The target is a beta-lactamase family protein from Lactobacillus.

Target sequence: MRQSLSNIGFEGSVLVIKNGKTYLNYATANKTDTSYLINSVQKFITGAAIMKAVQEGKLSLNDTLAKFYPTVPGANKVTILNLLQMTSGLSIDKALGTKPFVSDKKNLEYAIKNTKFDENMLGKVSYSTLNYVFLSNILSNIYNTSYEKLITKSFINKLKLKHTAFSWANNKTLKKINFVLGHQLSSNGKYITQKLDLDEIHGELGAGSLLMDNYDLSKCVKYILTCNYLSKSSIKALYGMNNLANTSYSGGFYIHNTYLASNGGDNGYYTFLRTSNNAKTIIIVQTNRARGNFFELRSVMDQLIIALQK

Starting binder sequence: MTDEEIRRELDDFMEFFDRDGRKYYKGFKSRRELTKYFQELIDATDDPELKRELIDAYLDAMAL

Backbone model:
């Protein structure tokens, strides 16, 4: 375990849960409770919240985007399931979010105005963060509250997440959660500190705005997968292999036969999350030292979750 | 293209991306060109394992 990560120069925070209990919890560069920007890993929280709304009868996976945003190109053909699985054919050629940030409403209007639809890609994998921007705003619409307030109530407060905050939290909060800035290894061998662009991060909303430590991530995974938040039928509908259509991704996870994977890399951070389907085995590694080895780390993480379950 | 050629293309992409980032891979100017490139590779193979590897790498690269 430690040797595999050491061999590829990993420096960061490592949490391993085995048989439902902490097996390893260490850090080589930061602290075990350091908070990192998790980037796209946040999409599993947004995806789970959408499925919770479906479970409550407030939404259907077969509902079209036109139910909420009828002026979006292709809105009458794109389903909620298409958004969750990255098969909508929707795209945007511009960075998300207004500069400066004004409000979530203005960011949604900007996203709608700039959305393009390619019908030939409907039902085929075509990645866009826009899919989860729409899902975040759909949550805000159906619960009549901001995405931030919804996640704060349903996850942060509910689970008592001590090292979790939105990226725009004040400096006192950032210090309390042991937040660190990201660093990118440059061609001259020096790490360059990355400053967060909060206007862009507001534009991503439920797709890449959270700071979290490894323990808080593991609490969210256990909560979602152990039937405390989603029912067994909801988990099957969202994460079941039989519900994938020309994709490997649903609700923020890459779906494998024996595990779920989530990956994030941007702003000088890497986050890799692997969990068995029953959340008894979980591996989470995070670093604020992005050294240009994302795909190498991804491969190691896939090998480790398979090996740890044997 | 053969499955061996497609796998070499994928390995080259991942190595390049780790070293240099997606912005300059094969002169691509946009995320749409990258999506089209990967969709062509995905369509060119009948091997479900290789198809899965292409999808996963594409999704990760676009997320970064």
């Amino acid at each position: 375990m430690r040797q595999s990560l050491s061999n590829i120069g990993f420096e960061g925070s490592v949490l391993v849960i085995k048989n439902g209990k902490t097996y390893l919890n260490y850090a080589t560069a930061n602290k075990t409770d350091t908070s990192y920007l998790i980037n796209s890993v946040q999409k599993f929280i947004t995806g789970a919240a959408i499925m919770k709304a479906v479970q409550e009868g407030k939404l259907s996976l077969n509902d079209t985007l036109a139910k909420f945003y009828p002026t979006v190109p292709g809105a009458n053909k794109v389903t909620i399931l298409n958004l969750l699985q990255m098969t909508s054919g929707l795209s945007i050629d511009k960075a998300l979010g207004t500069k400066p940030f004004v409000s979530d409403k203005k960011n949604l209007e900007y996203a709608i105005k700039n959305t393009k639809f390619d019908e030939n890609m409907l039902g085929k994998v075509s990645y866009s963060t826009l899919n989860y921007v729409f899902l975040s705003n759909i949550l805000s619409n159906i619960y009549n509250t901001s995405y931030e307030k919804l996640i704060t109530k349903s996850f942060i407060n509910k689970l008592k997440l001590k090292h979790t905050a939105f990226s725009w939290a004040n400096n006192k909060t950032l210090k309390k959660i042991n937040f660190v800035l990201g660093h990118q290894l440059s061609s001259n061998g020096k790490y360059i500190t990355q400053k967060l662009d909060l206007d862009e991060i507001h534009g991503e909303l439920g797709a890449g705005s959270l700071l979290m430590d490894n323990y808080d991530l593991s609490k969210c995974v256990k909560y979602i997968l152990t039937c405390n938040y989603l029912s067994k039928s909801s988990i099957k509908a969202l994460y079941g292999m039989n519900n994938l259509a020309n994709t490997s991704y649903s609700g923020g996870f890459y779906i494998h036969n024996t595990y779920l994977a989530s990956n994030g890399g941007d702003n000088g951070y890497y986050t890799f999350l692997r969990t068995s389907n029953n959340a008894k085995t979980i591996i989470i590694v995070q670093t604020n030292r992005a050294r240009g080895n994302f795909f190498e780390l991804r491969s190691v993480m896939d090998q480790l979750i398979i090996a740890l379950q044997k | 293209m053969t499955d061996e050629e497609i796998r070499r293309e994928l390995d080259d992409f991942m190595e390049f991306f780790d070293r240099d980032g997606r912005k300059y891979y094969k002169g691509f100017k946009s995320r749409r060109e990258l999506t089209k490139y990967f969709q062509e590779l995905i369509d060119a193979t009948d091997d479900p394992e290789l198809k899965r590897e292409l999808i996963d790498a594409y999704l990760d690269a676009m997320a970064l």

All structures and binding effects here are computed predictions, not measurements.

Problem: The binder's third helix takes two edits, I to L at position 55 and Y to H at position 58. I55 rests on target V125 and T247, while Y58 lies along target V125 to Y127 and hydrogen-bonds to the Y127 backbone. Is binding predicted to suffer?

Solution: Yes, predicted binding weakens, and the start remains the working design. L55 only grazes the target and H58 has no lasting contact. The smaller ring may not reach the loop, though either edit could be responsible.

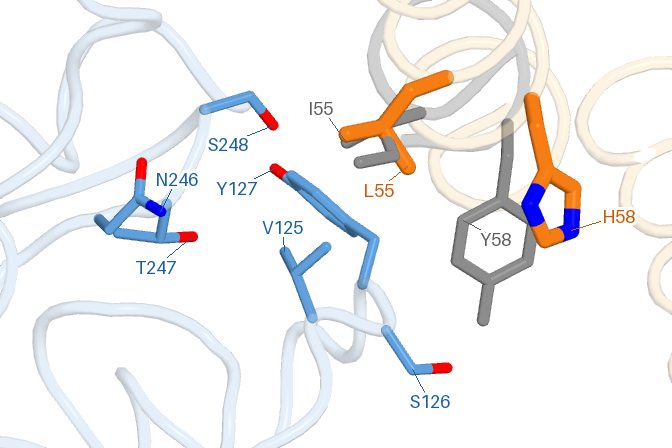
Binder edits I55L and Y58H near target V125, S126 and Y127, with old side chains gray, new ones orange and target residues blue. Only one of the repeated predictions is pictured each time, with dashes for its possible hydrogen bonds; a bond that most other predictions lack is treated as absent in the text.

Problem: Binder L59 nestles among target M86, V125, Y127, Y249 and Y254. Is L to M at position 59 predicted to improve on the working design?

Solution: Yes, and M59 joins the working design. It touches the same residues, so the contacts alone do not explain the gain. Its flexible, unbranched chain may fit this hydrophobic pocket more comfortably.

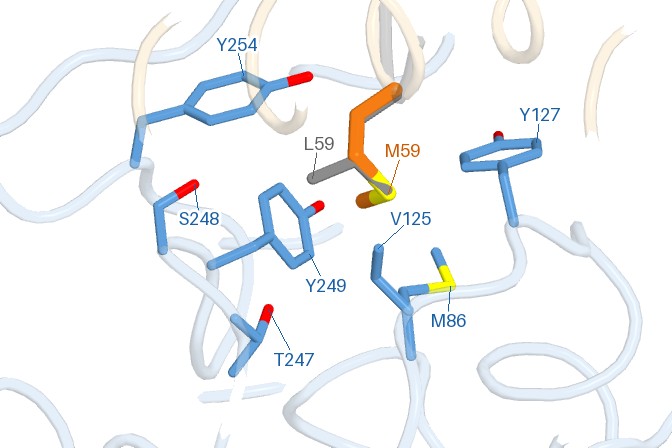
Binder edit L59M among target M86, V125, Y127, Y249 and Y254.

Problem: Now try M to S at position 59, in that same pocket. Does predicted binding at least match the working design's?

Solution: No, it falls short. Serine keeps target Y127 and Y254 but loses M86, V125 and Y249, probably leaving the pocket underfilled.

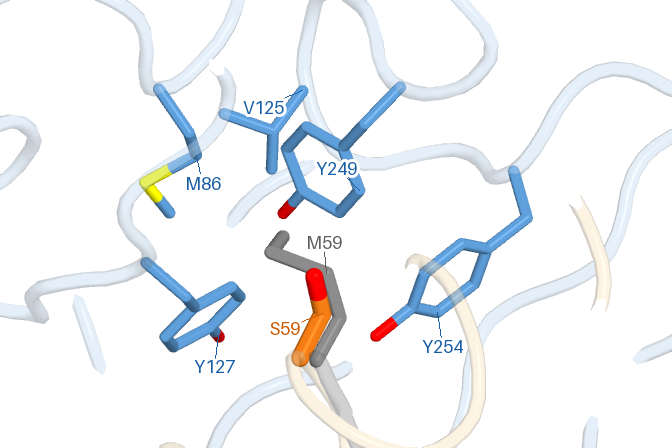
Binder edit M59S with target M86, V125, Y127, Y249 and Y254.

Problem: This step makes M to L at position 14, T to I at position 35 and R to E at position 52. Binder M14 touches target F295, T35 brushes M121 and S126, and R52 meets S248 and hydrogen-bonds to H256 and the I255 backbone. Does this hurt predicted binding?

Solution: Yes, badly, so the edits are dropped. No reliable bound arrangement emerges. Glutamate cannot donate arginine's hydrogen bonds, which is one possible cause.

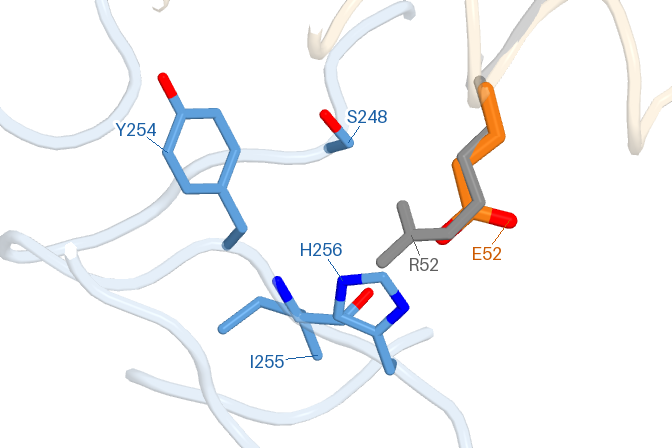
Binder edit R52E, laid onto the earlier design's pose, near target S248, I255 and H256.

Problem: Consider F to Y at position 13, A to K at position 57 and Y to N at position 58. Binder F13 leans on target F295, A57 skims F295 and R298, and Y58 lines the V125 to Y127 loop. Is an improvement predicted?

Solution: No, it is a large step backward. Y13 and N58 make no stable contact, and K57 remains peripheral. Losing the tyrosine's grip on the loop may again matter, but it is not tested alone.

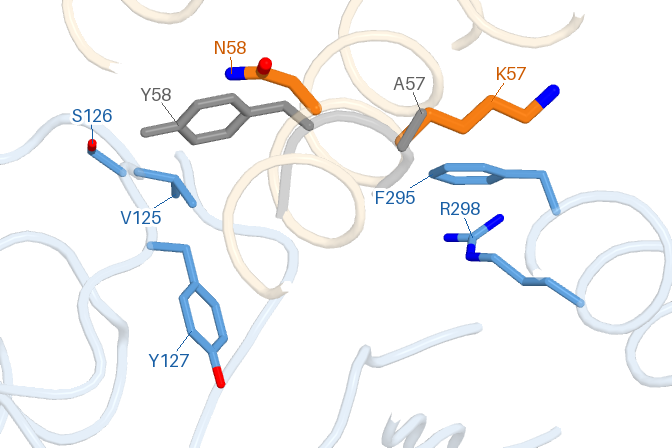
Binder edits Y58N and A57K with target V125, S126, Y127, F295 and R298.

Problem: Pair R to E at position 52 with A to V at position 63. Binder R52 bonds to target I255 and H256, and A63 sits against Y127. Is the variant expected to keep up with the working design?

Solution: No, it falls far short, again without a dependable pose. The recurring E52 is a suspect, although valine might also crowd target Y127.

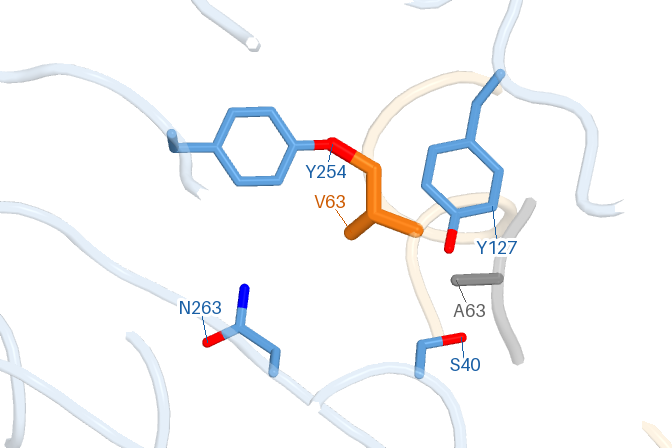
Binder edit A63V near target S40, Y127, Y254 and N263.

Problem: Take D to E at position 56 and A to T at position 57. Binder D56 hydrogen-bonds to target S248 and touches Y254, while A57 hardly meets F295 and R298. Is binding predicted to weaken?

Solution: No, it is predicted to strengthen, and both edits enter the working design. E56 keeps target Y254 and bonds to H256, while T57 touches F295 and bonds to R298. These contacts may outweigh repulsion between E56 and target D302.

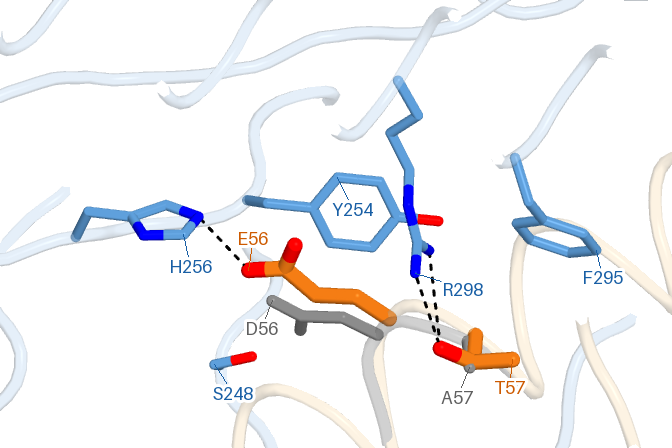
Binder edits D56E and A57T with target S248, Y254, H256, F295 and R298.

Problem: Combine F to A at position 13, I to E at position 55 and E to Y at position 56. Binder F13 contacts target F295, I55 contacts V125 and T247, and E56 meets Y254 and H256 near D302. Is this a predicted improvement?

Solution: Yes, and all three carry forward. A13 lets go of the target, while E55 keeps V125 and bonds to S248. Y56 lies against target Y254, H256, R298 and D302 and hydrogen-bonds to N263, R274 and D302. Replacing a repelled charge with a hydroxyl-bearing ring plausibly helps, though the credit cannot be divided. Binder Y58 also gains a bond to target S126.

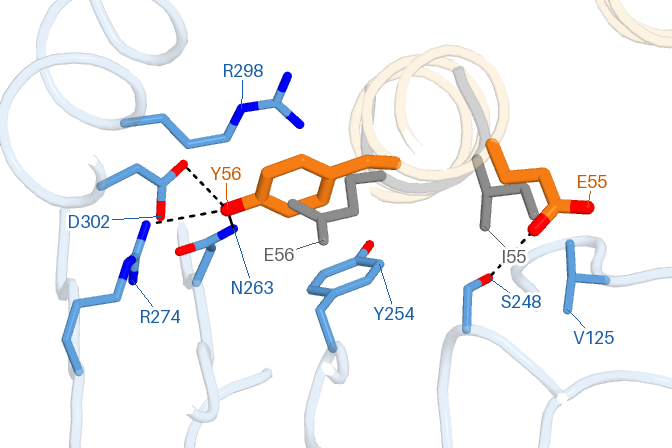
Binder edits E56Y and I55E with target V125, S248, Y254, N263, R274, R298 and D302.

Problem: Try D to S at position 18, D to N at position 60 and M to Q at position 62. Binder D18 hydrogen-bonds to the target backbone from F294 to E296. D60 bonds to Y254 and N263 and forms a salt bridge with R298, while M62 grazes S126 and Y127. Does predicted binding hold its level?

Solution: No, it drops sharply, and the working design stands. S18 loses the backbone bonds, and N60 loses N263 and has only a neutral hydrogen bond to R298. Q62 adds bonds to target S126 and Y127, apparently too little to replace two acidic anchors.

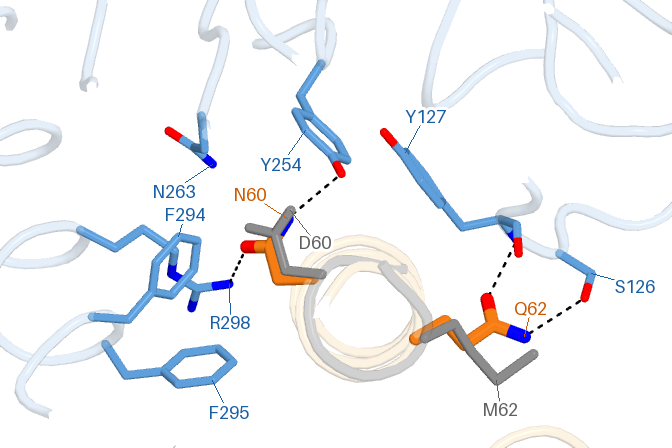
Binder edits D60N and M62Q with target S126, Y127, Y254, N263 and R298.

Problem: Binder M59 now touches target S126 as well as its earlier pocket. Does M to F at position 59 hurt predicted binding?

Solution: Yes, so methionine stays. F59 keeps the pocket but loses target S126, and binder R52 and Y58 each lose a hydrogen bond. The rigid ring may nudge the helix out of place.

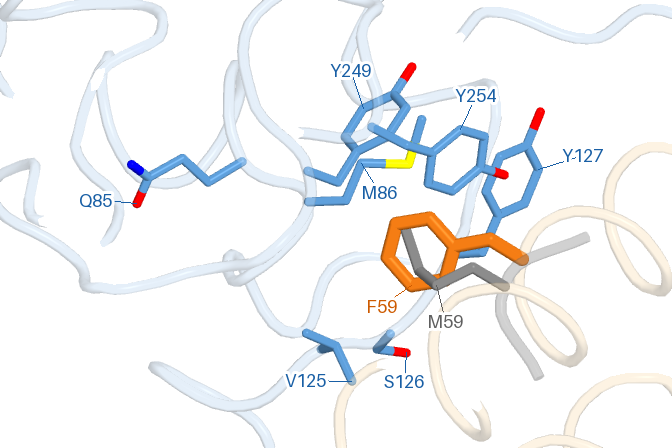
Binder edit M59F among target M86, V125, S126, Y127, Y249 and Y254.

Problem: Make F to Y at position 17, R to N at position 52 and Y to W at position 56. Binder F17 touches target F295, R52 now bonds to the T247 and I255 backbones, and Y56 bonds to N263, R274 and D302. Is the variant predicted to be better?

Solution: No, it is a step backward. Y17 keeps target F295, but N52 only brushes S248. W56 meets Y254 and H256 and bonds to the S248 backbone, yet loses all the tyrosine's hydrogen bonds. Either loss could explain the decline.

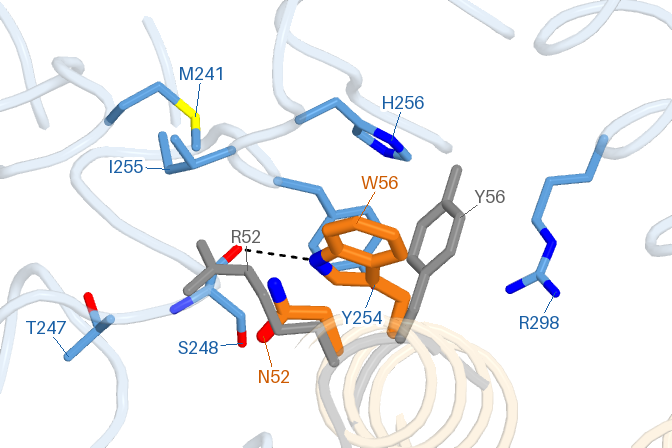
Binder edits Y56W and R52N with target T247, S248, Y254, I255, H256 and R298.

Problem: Next come M to K at position 14, F to V at position 17 and M to F at position 59. Binder M14 and F17 flank target F295, and M59 fills its pocket. Is predicted binding at least as good?

Solution: No, it falls short. K14 and V17 still touch target F295, but the lysine brings positive charge near R298. F59 again loses S126 and is already unfavorable alone, so the other edits' effects are uncertain.

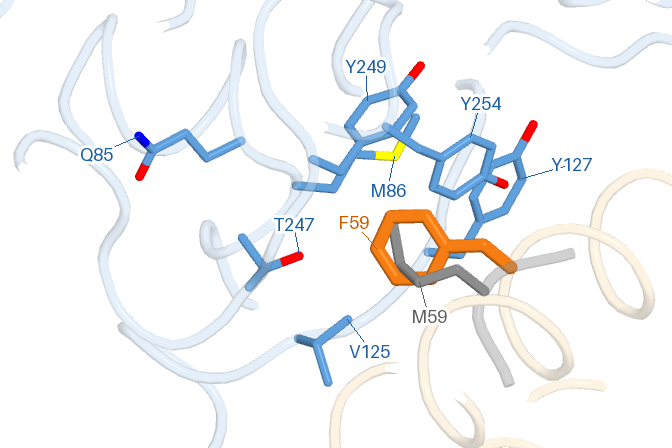
Binder edit M59F with target M86, V125, Y127, Y249 and Y254.

Problem: Apply Y to D at position 56 and M to L at position 59. Binder Y56 reaches target N263, R274 and D302, and M59's partners include M86 and Y249. Is binding expected to suffer?

Solution: Yes, predicted binding weakens, and the working design is kept. D56 retains only target Y254 and a bond from its own backbone to R298, while L59 loses M86 and Y249. Both sites seem to reward longer reach.

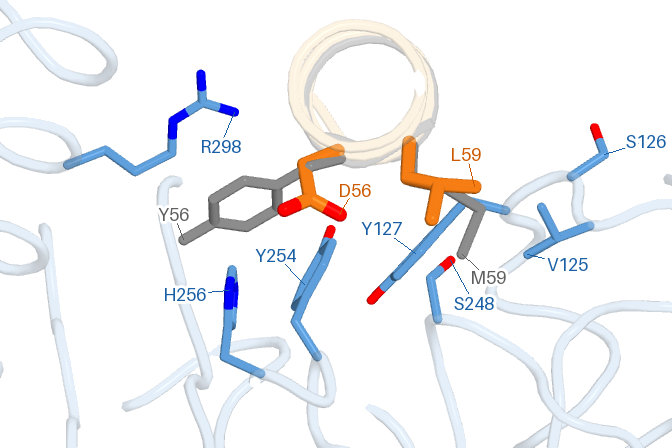
Binder edits M59L and Y56D with target V125, Y127, Y254, H256 and R298.

Problem: Consider M to I at position 14, D to L at position 18 and Y to A at position 56. Binder M14 touches target F295, D18 holds the F294 to E296 backbone, and Y56 bonds to N263, R274 and D302. Is a gain predicted?

Solution: No, it is a large step backward. I14 makes only glancing contact, L18 touches target F295 and E296 without bonding, and A56 keeps just Y254 and the backbone bond to R298. Removing two hydrogen-bond networks together is the likely cause.

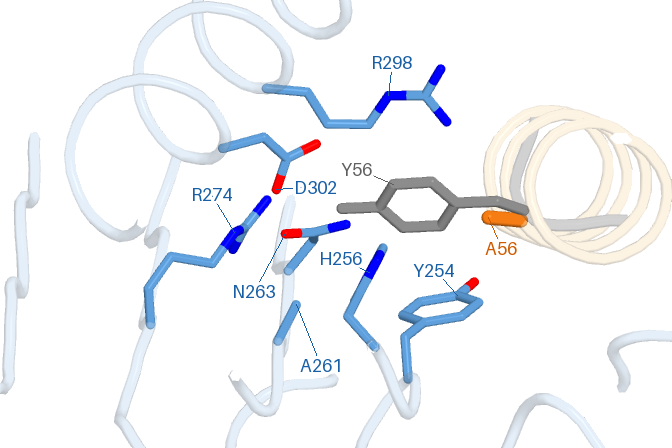
Binder edit Y56A with target Y254, H256, N263, R274, R298 and D302.

The best design comes from step 8, carries A13, E55, Y56, T57 and M59, and is predicted to bind far better than the start.

Final binder sequence: MTDEEIRRELDDAMEFFDRDGRKYYKGFKSRRELTKYFQELIDATDDPELKRELEYTYMDAMAL

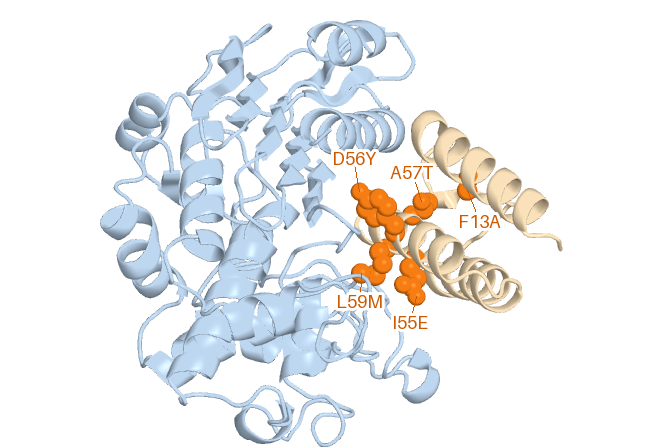
The whole final complex, with the target pale blue, the binder pale orange and side chains that differ from the start as orange spheres.

The predictions favor an interface carried mainly by the binder's third helix. The clearest preference is flexible, hydrophobic methionine at 59, in the pocket of target M86, V125, Y127, Y249 and Y254, where it beats leucine, serine and phenylalanine.

The other preferences rest on combined edits and are less certain. They include tyrosine at 56 reaching target N263, R274 and D302, tyrosine at 58 against S126, and arginine at 52 donating bonds to the target backbone. Aspartate suits 60, opposite target R298, and 18, against the F294 to E296 backbone. Binder E55 and T57 add hydrogen bonds, while M14 and F17 cover target F295. The predictions disfavor acid at 52, smaller side chains at 58, losing either aspartate, and trading Y56 for a residue that cannot make its polar contacts.